The binder covers a patch where several strands of its target meet neighbouring loops and the edge of a helix. The strands offer mostly nonpolar side chains, while the loops present a phenylalanine, acidic residues and exposed backbone. The target is ADP-ribose pyrophosphatase YjhB, a NUDIX family protein from Micrococcales.

Target sequence: MTHAPDHPRLSGYAVVVHDGAVLLSGLTGDERWTLPGGGVDFGEHPADAAVREAREETGLEIALGDLLGIDSLVVVAGETGEQQHAVRVLYTATVVAGELAAEADGSTDRVAWHRLDGLDRLPLVELVRTALSLAGHDVPADREGVVDAG

The starting design is a 79-residue minibinder that meets this surface mainly through its first and third helices.

Starting sequence: MEFEAEDEDDEQYLYSIAFFRLIMVLREDAPNMTKEEARDYAEELAEEVFPPDSDEYDKLIDIFIDFFLEVVLEFRAAQ

Predicted complex (target, then binder):
Amino acid sequence: MTHAPDHPRLSGYAVVVHDGAVLLSGLTGDERWTLPGGGVDFGEHPADAAVREAREETGLEIALGDLLGIDSLVVVAGETGEQQHAVRVLYTATVVAGELAAEADGSTDRVAWHRLDGLDRLPLVELVRTALSLAGHDVPADREGVVDAG
Amino acid sequence: MEFEAEDEDDEQYLYSIAFFRLIMVLREDAPNMTKEEARDYAEELAEEVFPPDSDEYDKLIDIFIDFFLEVVLEFRAAQ
Repeated sequence: MTHAPDHPRLSGYAVVVHDGAVLLSGLTGDERWTLPGGGVDFGEHPADAAVREAREETGLEIALGDLLGIDSLVVVAGETGEQQHAVRVLYTATVVAGELAAEADGSTDRVAWHRLDGLDRLPLVELVRTALSLAGHDVPADREGVVDAG
Repeated sequence: MEFEAEDEDDEQYLYSIAFFRLIMVLREDAPNMTKEEARDYAEELAEEVFPPDSDEYDKLIDIFIDFFLEVVLEFRAAQ
């Protein structure tokens, strides 16, 4: 890992929980589910990015609530070895309009409400569990992780 | 001598760098940072990537201050 350029990525995400279920987007080409959200565009506030991306990925218009926190990590891009410093701004949100619809051509290709008490059976991006915990929701532990800890 | 962003990706990259640096400063100093200090940091960083007379410069400062206030409010509510 020698002298790779610093490539920060700023993103905004929304935690939308309604009637015991969380709104998730399915990653294109991947079995995992993630929160609605994505990269902050030029001249855009992270909160506005979360709303825009949620509309694109889920078909829903959301109203943001509390700022839950800012999450950061360094990831290494697989094929290139390039480092990214990911900063993810997390908000709670509620649905105010729209009808559930997946985007036709994008980083996600599925959208659904998933029961909180069933999340241990879904392949999730780790951000999902972290954000739900910050929002005060109990989330079942990953069954595979618990079994294999021995 | 001025350098222009060659396309939308360059401009978005520069914006992301500037905003990211401002957020990292906020995360470390927000409990003790005044609004005036936050503006000084935002101006210092924005001048590296945007002309001070540009809409982009002003927008970055405004967004940064709005976000600073959100962070301060959340921090104080947790007290």

All structures and effects on binding described here are predicted by computation, and none has been measured. Each variant is made from, and compared with, the best design so far, called the template.

## Variant 1

What happens when Tyr15 goes to Val and Ser16 to Asp in the binder's first helix?

Result: Predicted affinity falls, and the starting design remains the template. Tyr15 lies against target Phe42 and Gly43 and hydrogen bonds to the backbone of target Glu44, while Ser16 only grazes target Pro8. The variant has no reliable modelled placement, so lost ring packing and a poorly accommodated charge are only possible causes.

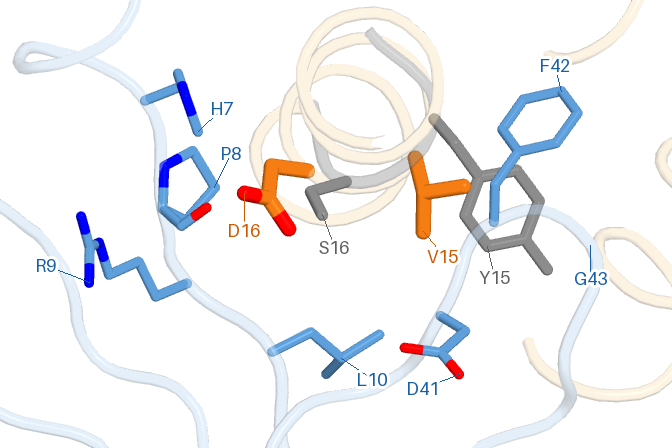
Tyr15 to Val and Ser16 to Asp near target Pro8, Phe42 and Gly43, with old side chains gray, new ones orange and target residues blue. Here and below, any dashes link polar atoms that lie close in one sampled model; the text goes by what most predictions agree on, which may be fewer bonds.

## Variant 2

How does the binder fare with Glu11 to Arg in the first helix and Ile63 to Thr in the third?

Result: The modelled interaction gets weaker, so neither replacement is kept. In the template, Glu11 touches target Phe42, and Ile63 rests on target Glu44 and His45. The smaller, polar threonine may cover that loop less well, but the new contacts are uncertain.

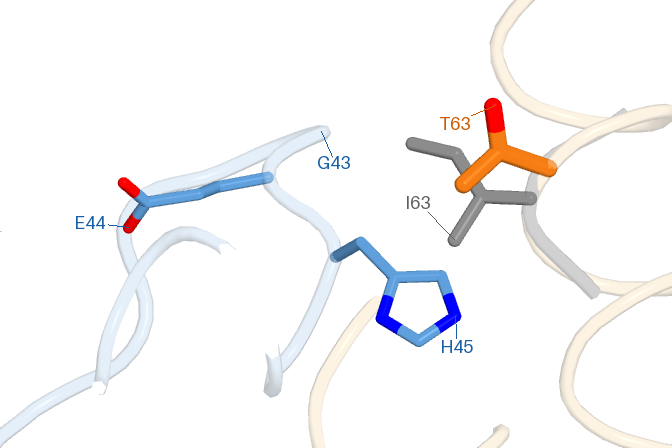
Ile63 to Thr beside target Gly43, Glu44 and His45.

## Variant 3

What if the binder takes two adjacent acids, Tyr15 to Glu and Ser16 to Asp?

Result: This variant is less likely to bind, by the model, and is dropped. It gives up the ring that covers target Phe42 and Gly43, and its added charges might be repelled by target Asp41 and Glu44. No dependable structure is available to confirm this.

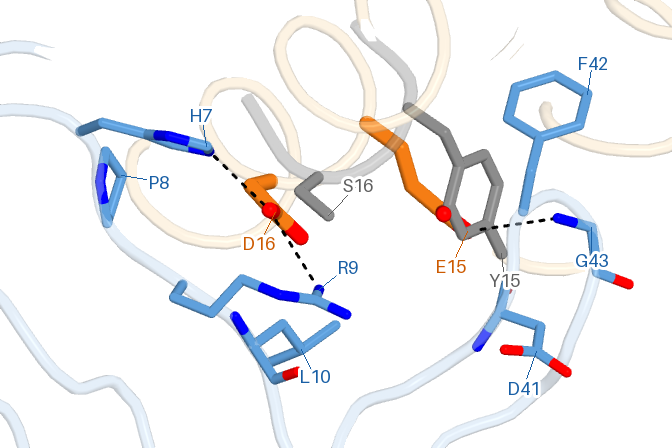
Tyr15 to Glu and Ser16 to Asp near target Pro8, Asp41 and Phe42.

## Variant 4

What follows from changing binder Glu11 to Met and Glu70 to Trp?

Result: Predicted affinity decreases, and the template stands. Glu70, on the third helix, hydrogen bonds to target Tyr91, and tryptophan cannot accept such a bond as a carboxylate does. That may matter, but the variant's placement is uncertain, and Met11 also replaces a residue that touches target Phe42.

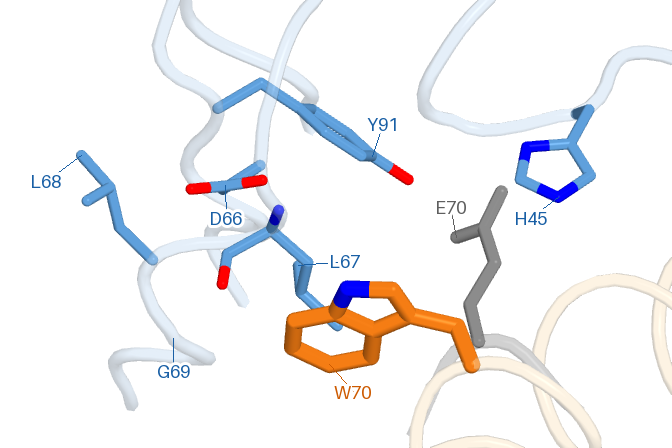
Glu70 to Trp near target Leu67 and Tyr91, with the variant laid onto the template's pose.

## Variant 5

What is the effect of Glu11 to Arg together with Glu74 to Phe, in the binder's third helix?

Result: Predicted affinity rises, and this variant becomes the template. Arg11 touches target Phe42 as the glutamate does, while Phe74 extends the contact with target Leu67 to Leu68. A nonpolar ring plausibly suits these leucines better than an acid, though neither replacement is tested alone. Elsewhere, binder Ser16, Ile17 and Phe20 gain packing against target Pro8, Ala4 and Pro5, respectively.

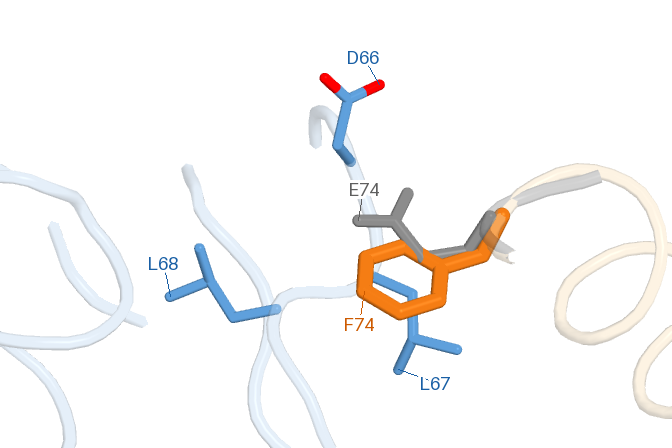
Glu74 to Phe beside target Leu67 and Leu68.

## Variant 6

How do Phe19 to Leu and Phe20 to Leu, both in the first helix, affect the binder?

Result: The modelled interaction weakens, so both phenylalanines stay. Leu19 still reaches target Leu10 but loses Pro46. Leu20 retains target His85 and Val87 and trades Pro5 for Pro8. The larger rings seem to fill this mostly nonpolar surface more fully.

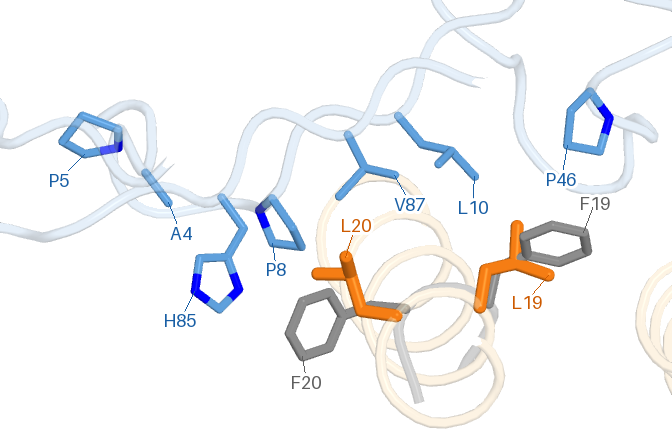
Phe19 to Leu and Phe20 to Leu among target Pro8, Leu10, Pro46 and Val87.

## Variant 7

What about Phe19 to Tyr and Phe20 to Ser at the same binder positions?

Result: Predicted affinity falls sharply, and the template is retained. Serine removes the ring that meets target Pro5, His85 and Val87, while tyrosine adds a hydroxyl to the ring facing target Leu10 and Pro46. Either could disturb nonpolar packing, although the model cannot place this variant with confidence.

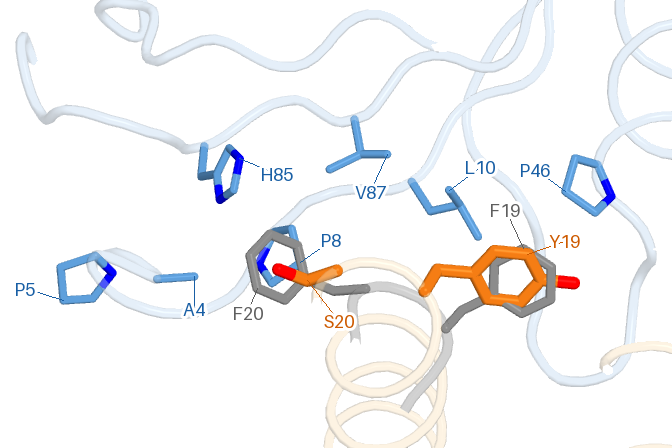
Phe19 to Tyr and Phe20 to Ser among target Pro5, Leu10, Pro46 and Val87.

## Variant 8

What comes of changing binder Tyr15 to Arg and Ile63 to Val?

Result: By the model, this variant is far less likely to bind, and it is set aside. The template's Tyr15 spans target Asp41, Phe42 and Gly43, and its Ile63 meets target Gly43 and His45. A flexible arginine and a shorter valine may both fit this loop less closely, but their contacts are unresolved.

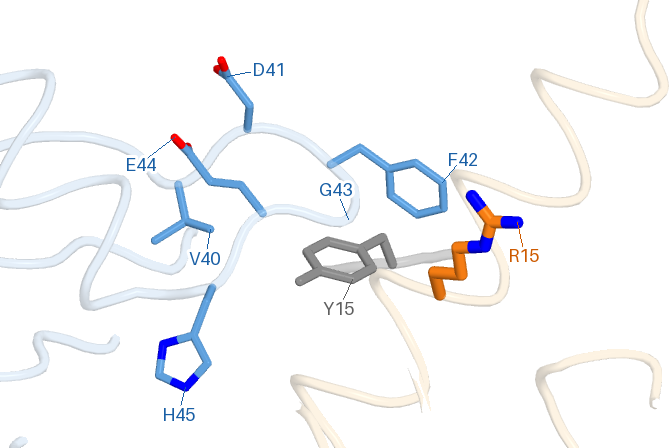
Tyr15 to Arg along the target loop from Val40 to His45.

## Variant 9

How does the binder respond to Gln12 to Leu and Tyr15 to Leu in its first helix?

Result: The modelled interaction gets much weaker, and neither replacement is carried forward. Gln12 touches target Phe42 and hydrogen bonds to the backbone of target Val40 and Phe42. No trustworthy placement emerges, but leucine side chains can supply neither those bonds nor the flat ring of Tyr15, which may explain the loss.

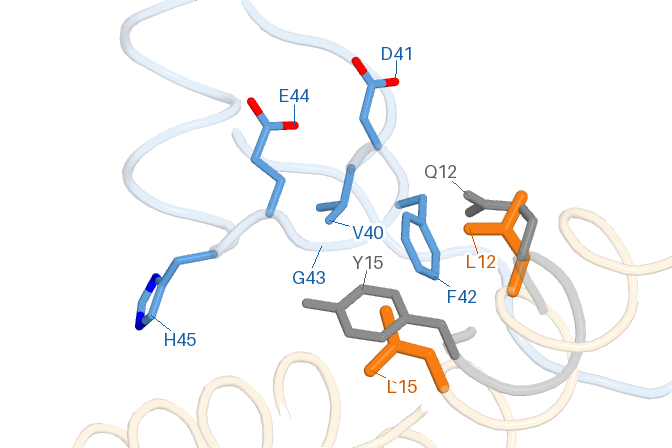
Gln12 to Leu and Tyr15 to Leu near target Val40, Phe42 and Glu44.

## Variant 10

What do Leu60 to Val and Asp66 to Ser do in the binder's third helix?

Result: Predicted affinity increases, and both replacements enter the template. Where Leu60 only brushes target Gly43, Val60 sits against target Phe42, and binder Glu56 and Lys59 also gain contact with that residue. Ser66, like the aspartate, hardly reaches target His45. The smaller valine may let the helix settle around the loop, though removing a negative charge could also contribute.

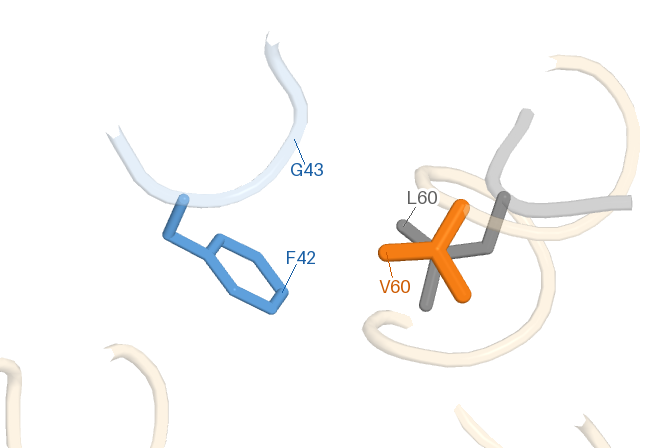
Leu60 to Val beside target Phe42 and Gly43.

## Variant 11

What happens with Ser16 to His and Leu26 to Ala in the binder's first helix?

Result: Predicted affinity rises greatly, making this the new template. Ser16 touches only target Pro8, whereas His16 lies along target Pro8, Arg9 and Leu10 and hydrogen bonds to the backbone of Leu10 and Val40. Its ring can both donate and accept a hydrogen bond, which suits a bridge between strand and loop. Binder position 26 makes no lasting contact before or after, so histidine is the likelier cause, though it is not tested alone.

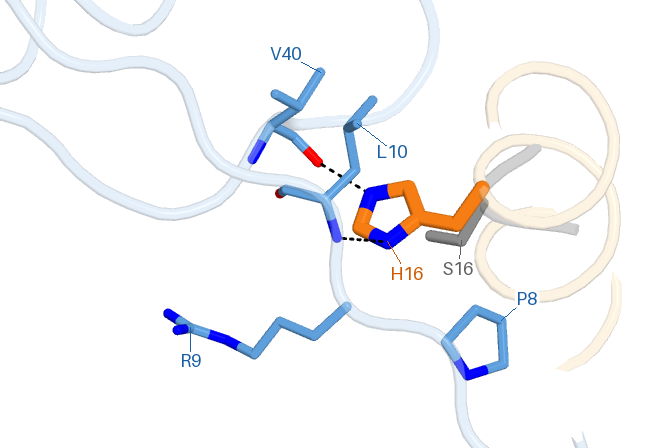
Ser16 to His among target Pro8, Arg9, Leu10 and Val40.

## Variant 12

What is the effect of Phe3 to Tyr in a binder loop and Ile17 to Phe in the first helix?

Result: Predicted affinity is about the same, and the template stays. Neither residue at binder position 3 engages the target steadily. Phe17 keeps the isoleucine's contact with target Pro8 but loses Ala4, so the extra bulk appears to offer little.

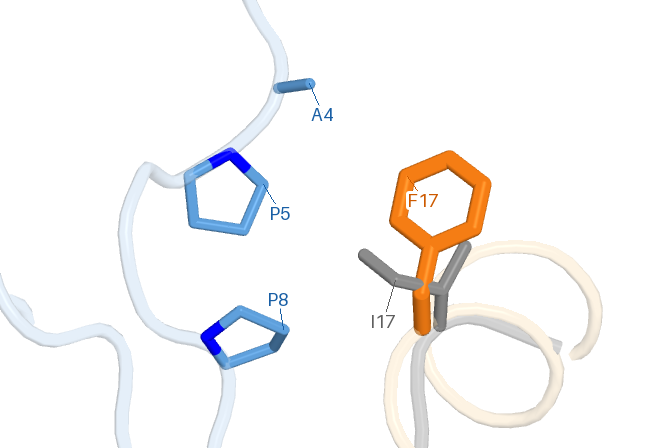
Ile17 to Phe near target Ala4, Pro5 and Pro8.

## Variant 13

How does the binder fare with His16 to Trp and Ile63 to Tyr?

Result: The modelled interaction gets weaker, and the variant is dropped. Trp16 still covers target Pro8, Arg9 and Leu10 and bonds to the Val40 backbone, but the bond to Leu10 disappears, plausibly because tryptophan has only one ring nitrogen. Tyr63 meets the same target residues as isoleucine, Gly43 to His45. Although some packing is gained elsewhere, binder Val60 loses its packing against target Phe42, as does binder Glu70 against target Tyr91, so the cause may be shared.

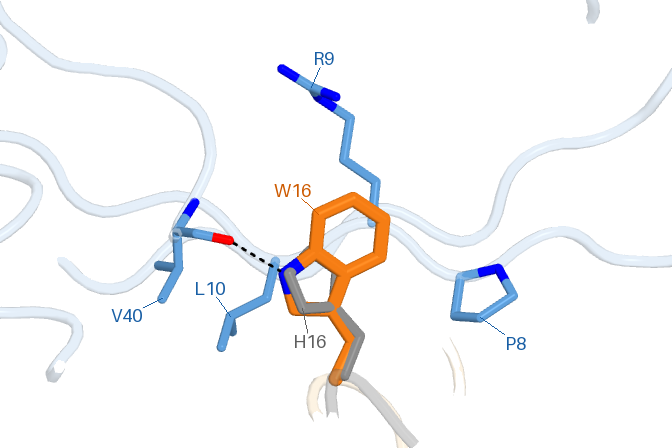
His16 to Trp among target Pro8, Arg9, Leu10 and Val40.

## Variant 14

What if Val49 goes to Tyr in the binder's second helix and Glu56 to Gly in its third?

Result: The modelled interaction holds roughly level, and the template is unchanged. Binder position 49 has no steady target contact in either form. Gly56 gives up the contact with target Phe42, a loss perhaps offset as binder Lys59 bonds to the backbone of target Gly43 and binder Phe20 reaches target Pro8.

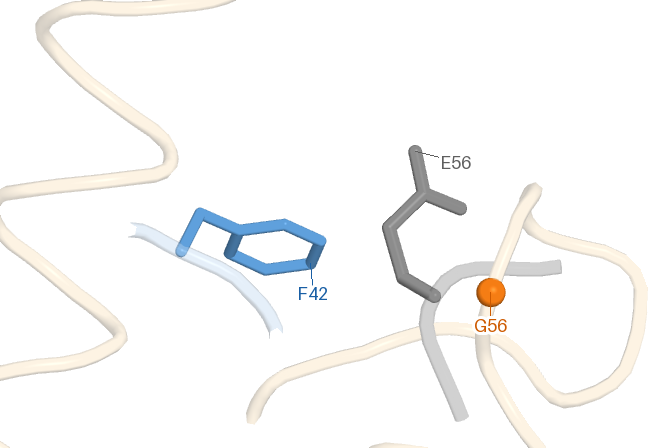
Glu56 to Gly beside target Phe42.

## Variant 15

What follows from Glu4 to Asp in a binder loop, paired with Tyr15 to Phe?

Result: Predicted affinity barely moves, and neither replacement is adopted. Phe15 loses the hydrogen bond to the backbone of target Glu44 but still covers target Asp41, Phe42 and Gly43. Binder position 4 stays out of steady contact. This suggests that the ring at position 15 matters more than its hydroxyl.

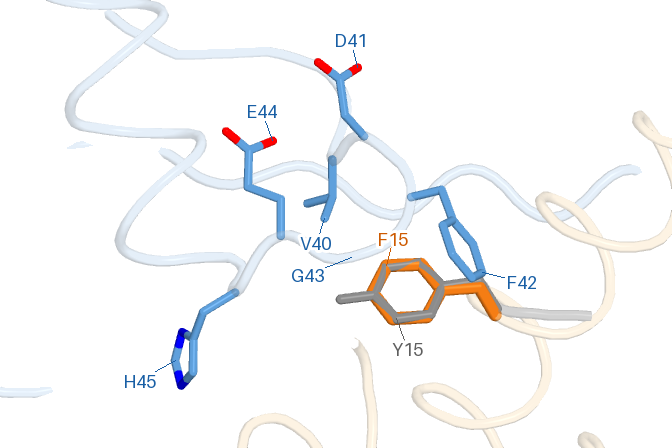
Tyr15 to Phe along target Asp41, Phe42, Gly43 and Glu44.

## Variant 16

How do Ile17 to Phe and Phe20 to Tyr affect the binder?

Result: The variant is about as likely to bind, by the model, so the template remains. Phe17 loses target Ala4 and only skims Pro8. Tyr20 keeps target Val87 and exchanges Pro5 for Pro8 and His85, so packing seems to be redistributed with little net effect.

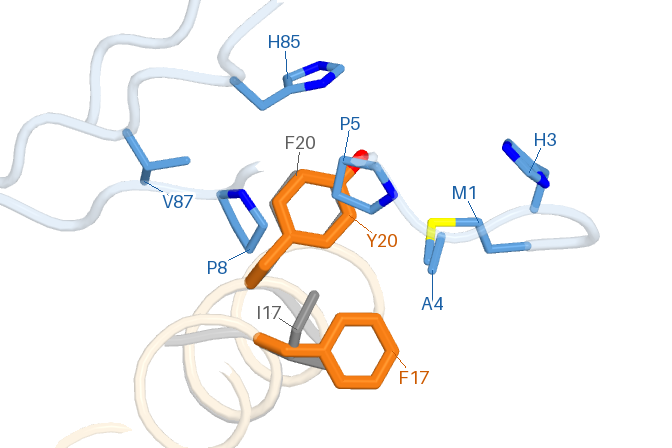
Ile17 to Phe and Phe20 to Tyr near target Pro8, His85 and Val87.

## Variant 17

What happens when binder Arg11 returns to Glu and Phe74 goes to Tyr?

Result: Predicted affinity is essentially unchanged, and the template is kept. Glu11 touches target Phe42 just as arginine does, and Tyr74 covers target Leu67, Leu68 and Gly69 like phenylalanine. Binder Phe20 gains contacts with target Pro8, Arg9 and Leu10. The outcome hints that a ring at position 74 counts for more than the charge at position 11.

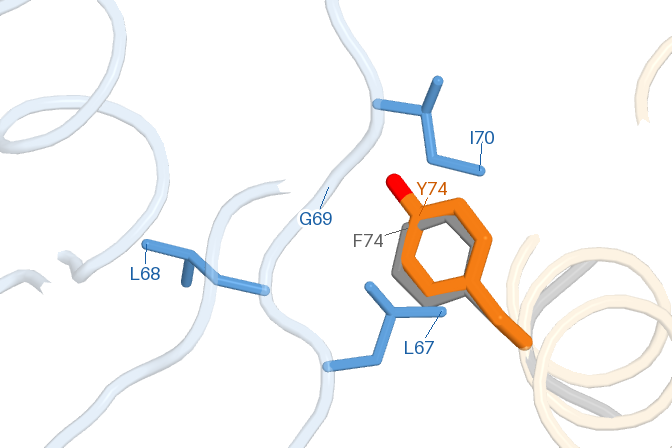
Phe74 to Tyr beside target Leu67, Leu68 and Gly69.

## What does this target want from a binder?

The best design overall is variant 11, with far higher predicted affinity than the start. It carries Glu11 to Arg, Ser16 to His, Leu26 to Ala, Leu60 to Val, Asp66 to Ser and Glu74 to Phe.

Final sequence: MEFEAEDEDDRQYLYHIAFFRLIMVAREDAPNMTKEEARDYAEELAEEVFPPDSDEYDKVIDIFISFFLEVVLFFRAAQ

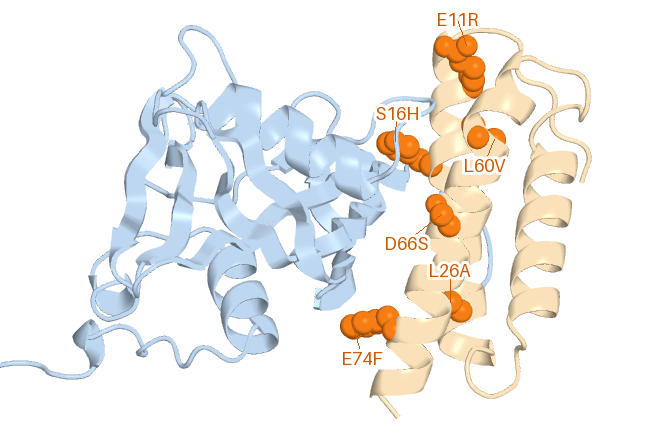
The whole final complex, with the target pale blue, the binder pale orange and side chains that differ from the start as orange spheres.

Because the replacements come in pairs, the preferences at single positions are inferences. On the binder's first helix, the predictions favor histidine at 16, bridging the backbone of target Leu10 and Val40, and a hydrogen-bonding glutamine at 12. They also favor aromatic rings at 15, against the target's Phe42 loop, and at 19 and 20, over target Leu10, Pro46 and Val87.

On the third helix, they favor a compact valine at 60 beside target Phe42, isoleucine at 63 along the same loop, glutamate at 70 bonding to target Tyr91, and phenylalanine or tyrosine at 74 over target Leu67 and Leu68. Binder positions 3, 4, 11, 17, 49 and 56 appear more tolerant.

The predictions argue against removing the rings at 15, 19 and 20, placing an acid or tryptophan at 16, and trading the hydrogen-bonding side chains at 12 and 70 for hydrophobic ones.